Editing a nanobody against a DUF2622 domain-containing protein

The target is a DUF2622 domain-containing protein from Enterobacterales.

Target sequence: MNMPTYLARVELYNAEPEDYEGLHKYMLSLGFRRTIPHGDGSYNQLPDGTYVSEKGGDIYQIRSQISDYADRLSRYRASVFVCEFSQCAWYLYPAKTR

Starting nanobody, numbered sequentially along the chain: EVQLVESGGGLVQPGGSLRLSCAASGVVSSDDAMGWFRQAPGKGREFVATHVWLDGKVRTNYADSVKGRFTISRDNAGNSVYLQMNSLRAEDTAVYYCLFLRNRSSGTDDFYEYWGQGTQVTVSS

All structures and outcomes here come from comparing computer predictions, and none is measured.

In which direction does the binder variant Asn103Glu/Phe111Glu/Glu113Phe shift predicted affinity?

Result: Sharply downward. The variant has no reliable pose. All three edits lie in CDR3, where Asn103 grazes target Glu21, Phe111 rests on target Glu21 and His24, and Glu113 hydrogen-bonds to target Thr35. The loss cannot be assigned to one edit. The starting design stays the parent sequence, the best so far, on which the next variant is built.

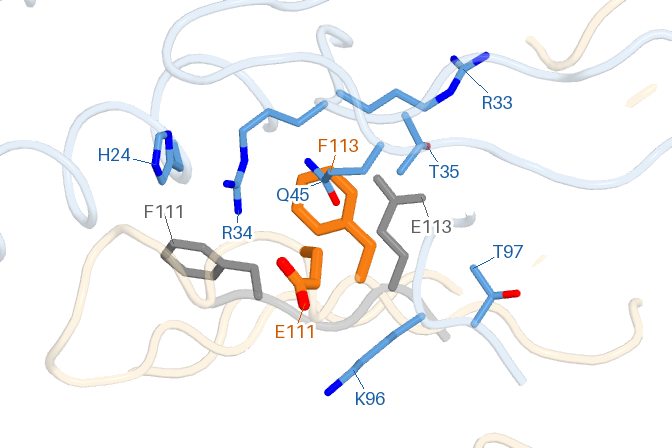
Glu113Phe and Phe111Glu near target His24, Arg34 and Thr35, with old side chains gray, new ones orange and target residues blue. Each close-up shows one of several predicted models, with close polar atoms joined by dashes; the text follows the consensus of the predictions, so the two can differ.

Is Asp109His/Glu113Ala/Tyr114Trp predicted to gain affinity?

Result: No, predicted affinity drops steeply, and the placement is uncertain. Within CDR3, Asp109 has no steady contact, while Tyr114 lies against target Arg98. Alanine cannot make the side-chain hydrogen bond from Glu113 to target Thr35, which may contribute.

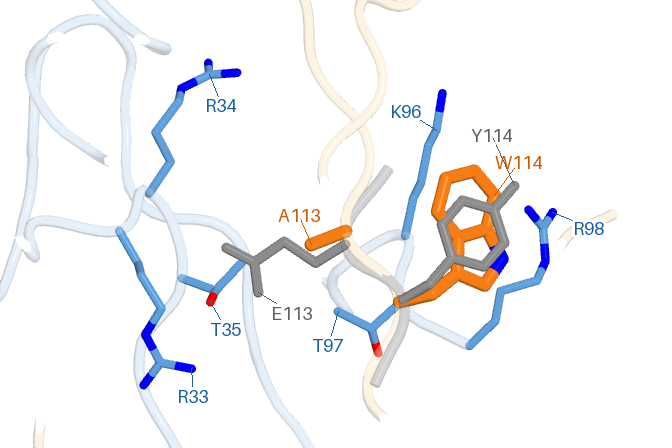
Glu113Ala and Tyr114Trp laid onto the parent's pose, near target Thr35 and Arg98.

Is Asn103Leu expected to match or beat the parent sequence?

Result: Yes, it surpasses it by a wide predicted margin. Asparagine only brushes target Glu21, whereas leucine packs against both Glu21 and Lys25 on that helix. These charged residues have hydrocarbon stems, which probably suit a nonpolar neighbor. Binder Phe111 also gains contact with target Arg34 and Thr35. This variant becomes the parent sequence.

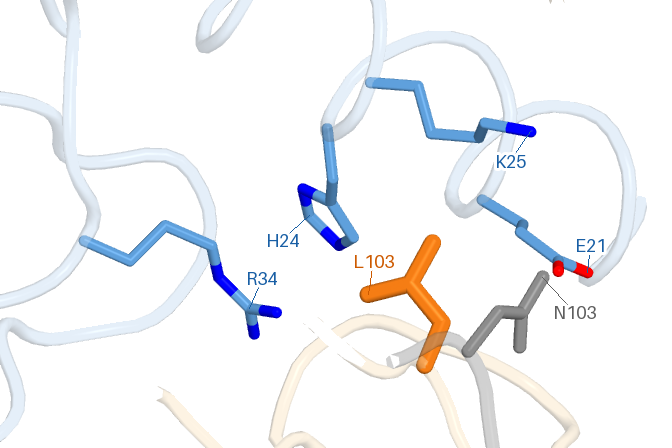
Asn103Leu beside target Glu21, His24 and Lys25.

Which way does Ser105Asn/Phe111Glu/Tyr112Ile move predicted affinity?

Result: Upward. In CDR3, Phe111 lies against target Arg34, Thr35 and Gln45, and its replacement forms a salt bridge with Arg34. Ile112 keeps the tyrosine's contact with target Lys96, and position 105 still just grazes target Glu21. The charge pair is a plausible cause, though untested alone. All three edits join the parent sequence.

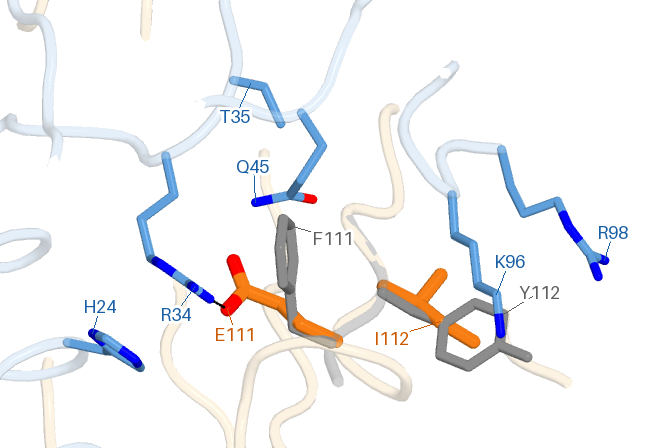
Phe111Glu and Tyr112Ile near target Arg34, Thr35 and Lys96.

Is Glu113Phe a gain-of-affinity edit in the prediction?

Result: No, modelled affinity falls greatly. In this parent, Glu113 forms a salt bridge with target Arg33 as well as its hydrogen bond to Thr35. Phenylalanine keeps the packing on target Thr35 and Thr97 and the backbone bonds to Lys96 and Arg98, but loses both polar side-chain interactions. Filling the space is apparently not enough.

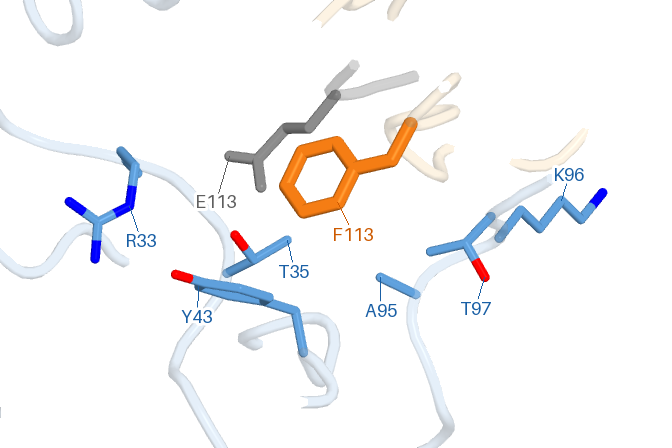
Glu113Phe among target Arg33, Thr35 and Thr97.

Does Leu101Phe/Leu103Phe meet the bar set by the parent sequence?

Result: No, it is predicted to fall far short. In CDR3, Phe101 keeps the leucine's contact with target Leu28, and Phe103 spreads from target Lys25 to Glu21, His24 and Leu28. However, the binder shifts, and its framework Phe47 leaves target Leu30 and Gly31. The rings together may be too bulky for the original seating.

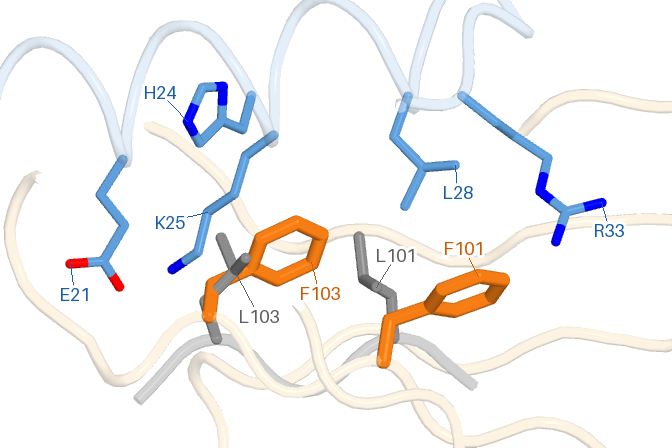
Leu101Phe and Leu103Phe near target Glu21, His24, Lys25 and Leu28.

In which direction is Gly107Tyr expected to shift affinity?

Result: Steeply downward. Neither residue at this CDR3 position touches the target steadily, so direct contacts do not explain it. Elsewhere, binder Glu46 loses target Met3, and binder Phe47 loses target Leu30 and Glu54. Glycine may permit a loop shape that tyrosine disfavors.

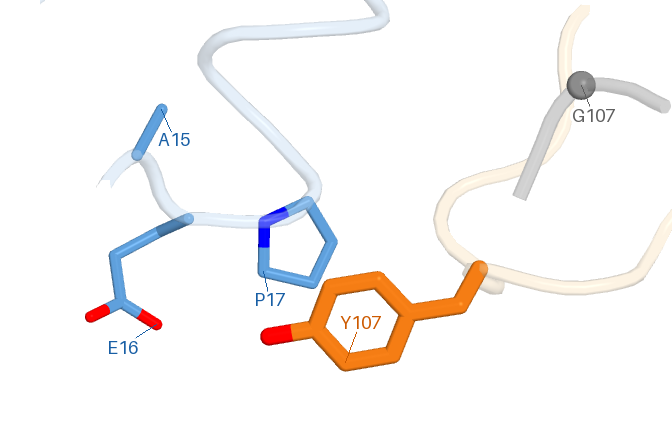
Gly107Tyr with the parent laid onto the variant's pose, showing target Ala15, Glu16 and Pro17.

Is Asp55Thr predicted to gain affinity?

Result: No, the computed loss is large. Asp55 in CDR2 packs against target Tyr69 and hydrogen-bonds to it, while threonine keeps only the packing. The edit also removes a negative charge near target Arg72, its salt-bridge partner in the starting design. A carboxylate seems to suit this spot.

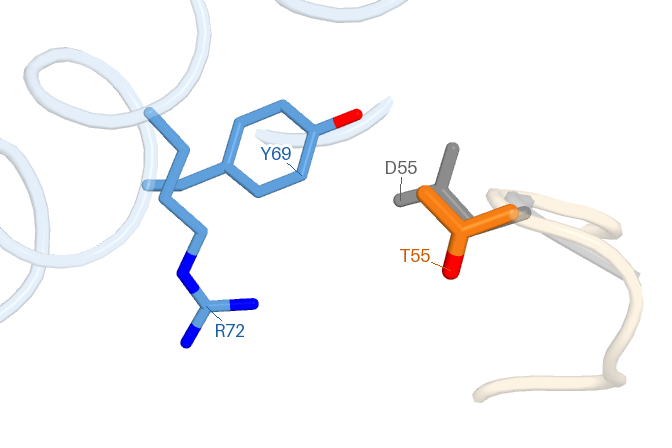
Asp55Thr beside target Tyr69 and Arg72.

Is Ala33Leu/Leu101Phe/Glu113Asp at least as good as the parent sequence?

Result: No, it is predicted to be much weaker. Leu33 in CDR1 packs on target Leu28 and Ser29, where alanine hardly reaches Leu28, and Phe101 adds target Lys25. Asp113 keeps its charge but loses target Arg33 and Thr35, probably because it is shorter. Binder Asp55 also loses its hydrogen bond to target Tyr69. No edit can be singled out.

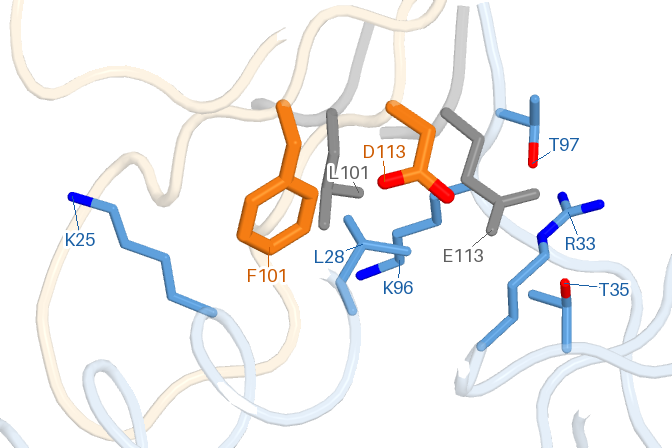
Glu113Asp and Leu101Phe near target Leu28, Arg33 and Thr35.

Which way does Trp53Phe/Leu101Val move predicted affinity?

Result: Upward. Position 53 in CDR2 hydrogen-bonds to target Lys25 through its backbone with either ring, and valine keeps the leucine's packing on target Leu28. Smaller side chains may fit more easily, but these unchanged contacts do not account for the gain. Both edits are carried into the parent sequence.

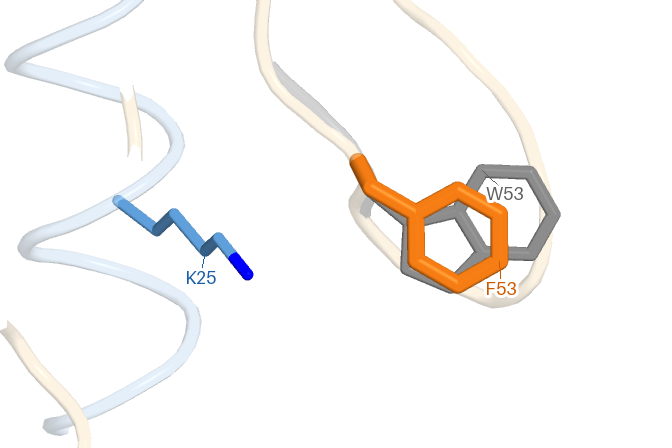
Trp53Phe beside target Lys25.

Does Arg102Pro/Asn105Ser/Glu113Phe gain affinity in the prediction?

Result: No, predicted affinity is much reduced. CDR3 position 102 makes no steady contact before or after, and 105 remains marginal. Phe113 picks up target Tyr43 and Thr97 but gives up the Arg33 salt bridge and Thr35 hydrogen bond. Proline could also strain the loop.

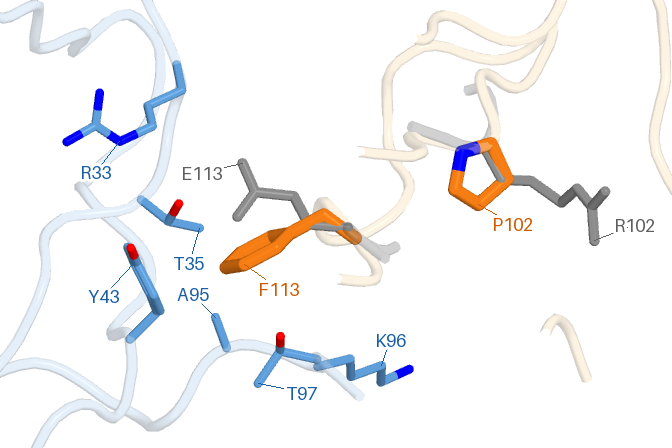
Glu113Phe and Arg102Pro, with target Arg33, Thr35 and Tyr43.

Is Asp31Val/Leu54Arg/Tyr114Ser expected to match or beat the parent sequence?

Result: No, it falls far below in the prediction, without a dependable pose. In the parent, the backbone of Asp31 in CDR1 bonds to target Lys25, Leu54 in CDR2 nestles against target Lys25, Tyr26 and Tyr69, and Tyr114 covers target Arg98. Arginine may be ill suited beside a lysine, and serine offers little packing surface, but neither is tested separately.

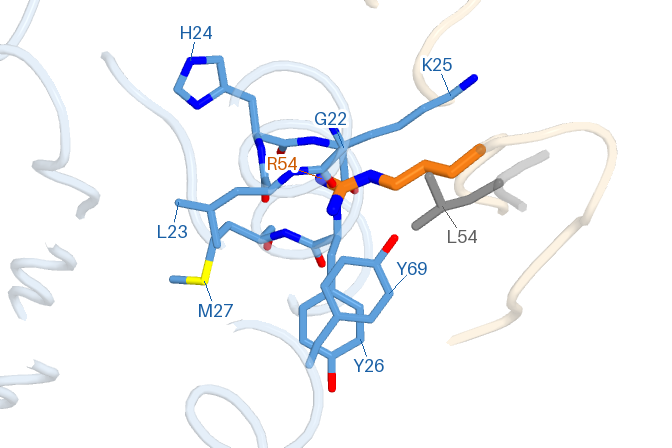
Leu54Arg laid onto the parent's pose, near target Lys25, Tyr26 and Tyr69.

In which direction does Asp55Val/Thr108Trp/Glu113Asn shift modelled affinity?

Result: Far downward, and the placement is unresolved. Thr108 in CDR3 only skims target Arg34. Valine cannot replace the hydrogen bond from Asp55 to target Tyr69, and asparagine cannot form a salt bridge with target Arg33. Losing both carboxylates is a likely contributor.

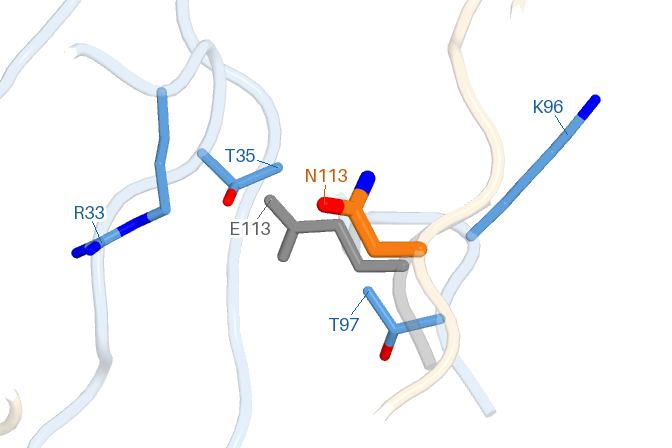
Glu113Asn near target Arg33 and Thr35.

Is Glu113Phe alone predicted to gain affinity in the current parent sequence?

Result: No, it again brings a large predicted loss, this time with no trustworthy pose. As the sole edit, it strengthens the inference that the glutamate's bonds to target Arg33 and Thr35 help hold the binder in place.

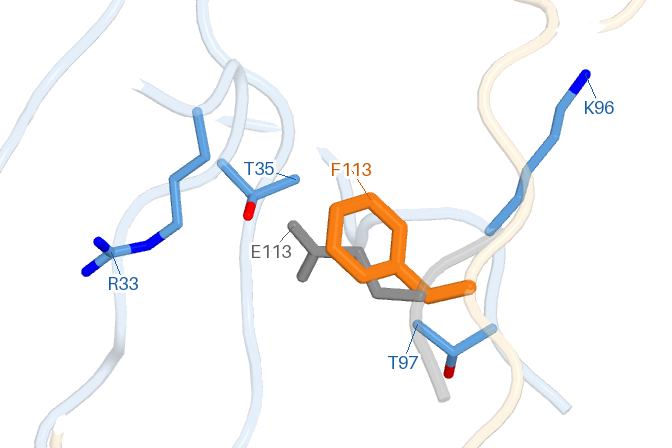
Glu113Phe near target Arg33, Thr35 and Lys96.

Does Asn105Ser/Glu113Phe meet the bar set by the parent sequence?

Result: No, it is predicted to miss widely, and its position is uncertain. Restoring serine at 105, which scarcely reaches target Glu21, does not make up for removing the glutamate that pairs with target Arg33.

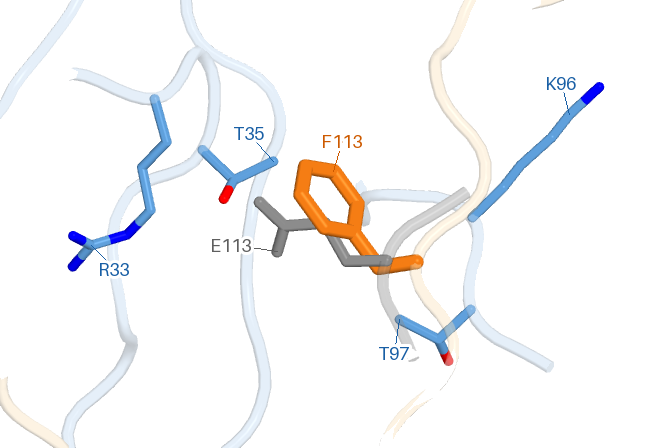
Glu113Phe near target Arg33, Thr35 and Thr97.

Which way does Leu103Glu/Glu113Phe move predicted affinity?

Result: Strongly downward. Glu103 gives up the leucine's packing on target Lys25 and merely brushes the helix, perhaps repelled by target Glu21. Phe113 again lacks the glutamate's polar side-chain bonds, and binder Trp115 loses its backbone bond to target Arg98. Since Glu113Phe is costly alone, the share of Leu103Glu is unknown.

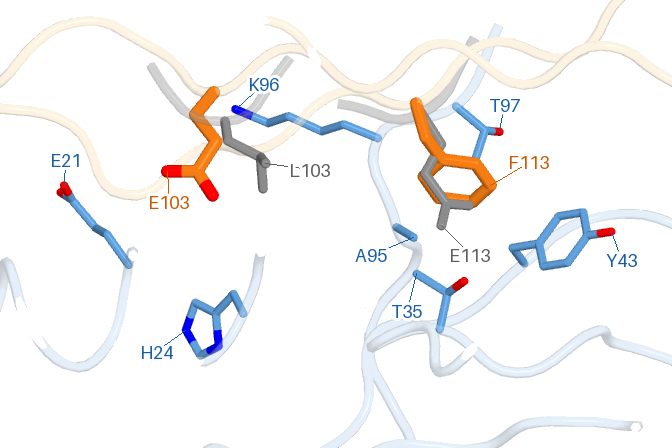
Glu113Phe and Leu103Glu near target Glu21, His24, Thr35 and Tyr43.

Is Leu54Ser/Asp110Ser/Glu113Ile predicted to gain affinity?

Result: No, computed affinity drops heavily, and no pose is convincing. Asp110 in CDR3 is only in glancing contact with target Lys96. The other edits probably matter more, since serine removes nonpolar bulk beside target Tyr26 and Tyr69, and isoleucine offers no charge to target Arg33.

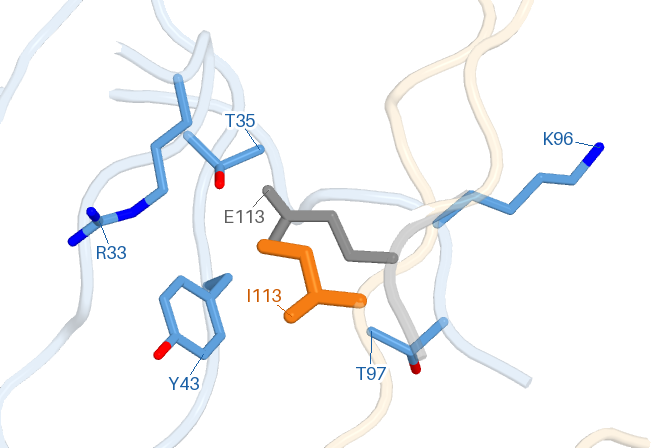
Glu113Ile near target Arg33, Thr35 and Tyr43.

Is Thr50Glu/Ser106Ala expected to match or beat the parent sequence?

Result: No, it is predicted to fall well short, with an unreliable pose. Thr50 in CDR2 packs on target Ser29 and hydrogen-bonds to its backbone, while Ser106 in CDR3 has no lasting contact. Glutamate is longer and cannot donate that bond, making it the likelier cause, though it is not isolated.

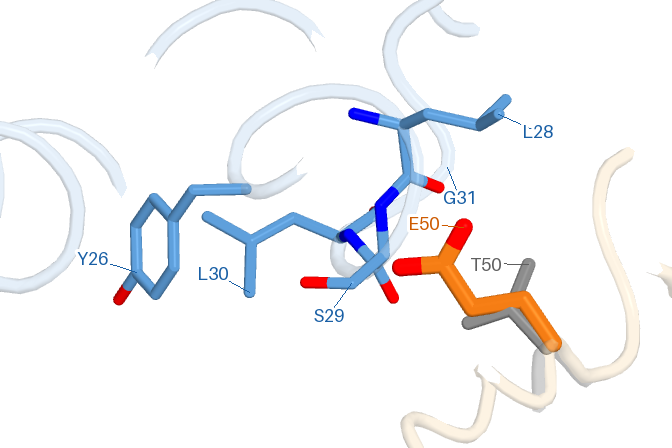
Thr50Glu laid onto the parent's pose, near target Leu28, Ser29 and Leu30.

In which direction does Arg102Pro/Glu113Phe shift predicted affinity?

Result: Sharply downward. Pro102, like the arginine, has no steady target contact. The binder shifts, and Phe113 rests on target Leu28, Gly31 and Arg33, losing the glutamate's salt bridge and hydrogen bonds. Binder Asp31 also loses its bond to target Lys25. This again suggests an anchoring role for Glu113.

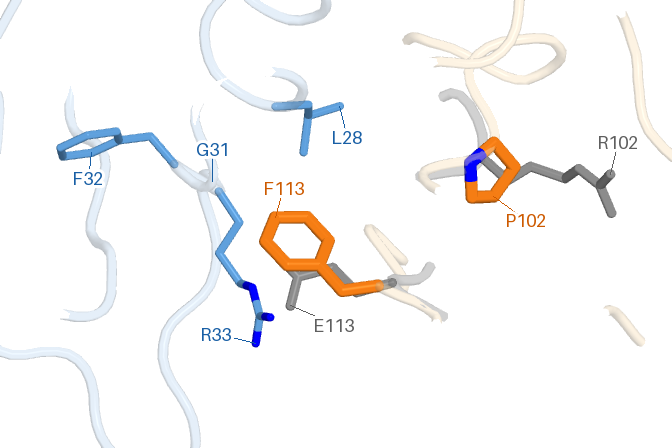
Glu113Phe and Arg102Pro with the parent laid onto the variant's pose, showing target Leu28, Gly31 and Arg33.

The best design overall carries Trp53Phe/Leu101Val/Asn103Leu/Ser105Asn/Phe111Glu/Tyr112Ile. It is predicted to bind far better than the start, with a confidently modelled interface.

Final sequence: EVQLVESGGGLVQPGGSLRLSCAASGVVSSDDAMGWFRQAPGKGREFVATHVFLDGKVRTNYADSVKGRFTISRDNAGNSVYLQMNSLRAEDTAVYYCLFVRLRNSGTDDEIEYWGQGTQVTVSS

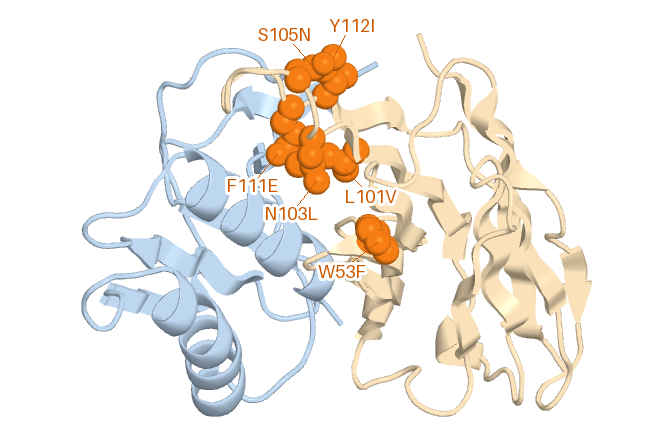
The final complex, with the target pale blue, the binder pale orange and side chains that differ from the start as orange spheres.

Against this target, the predictions favor nonpolar packing on the helix bearing Lys25 and Leu28, flanked by acidic side chains. The best-supported choices, each tested by a single edit, are binder Leu103 against target Lys25, Glu113 reaching target Arg33 and Thr35, and Asp55 bonding to target Tyr69. Grouped edits give weaker support to binder Glu111 opposite target Arg34, a compact Val101 on target Leu28, Leu54 against the target's tyrosines, and Thr50 at target Ser29. Binder Phe47 and the backbone pairing of Glu113 and Trp115 with the target's tail round out the modelled interface.

The predictions disfavor removing the carboxylate at binder position 55 or 113, placing phenylalanines together at 101 and 103, and replacing Gly107 with tyrosine. Extra packing does not appear to pay when it comes with lost polar bonds or a shifted binder.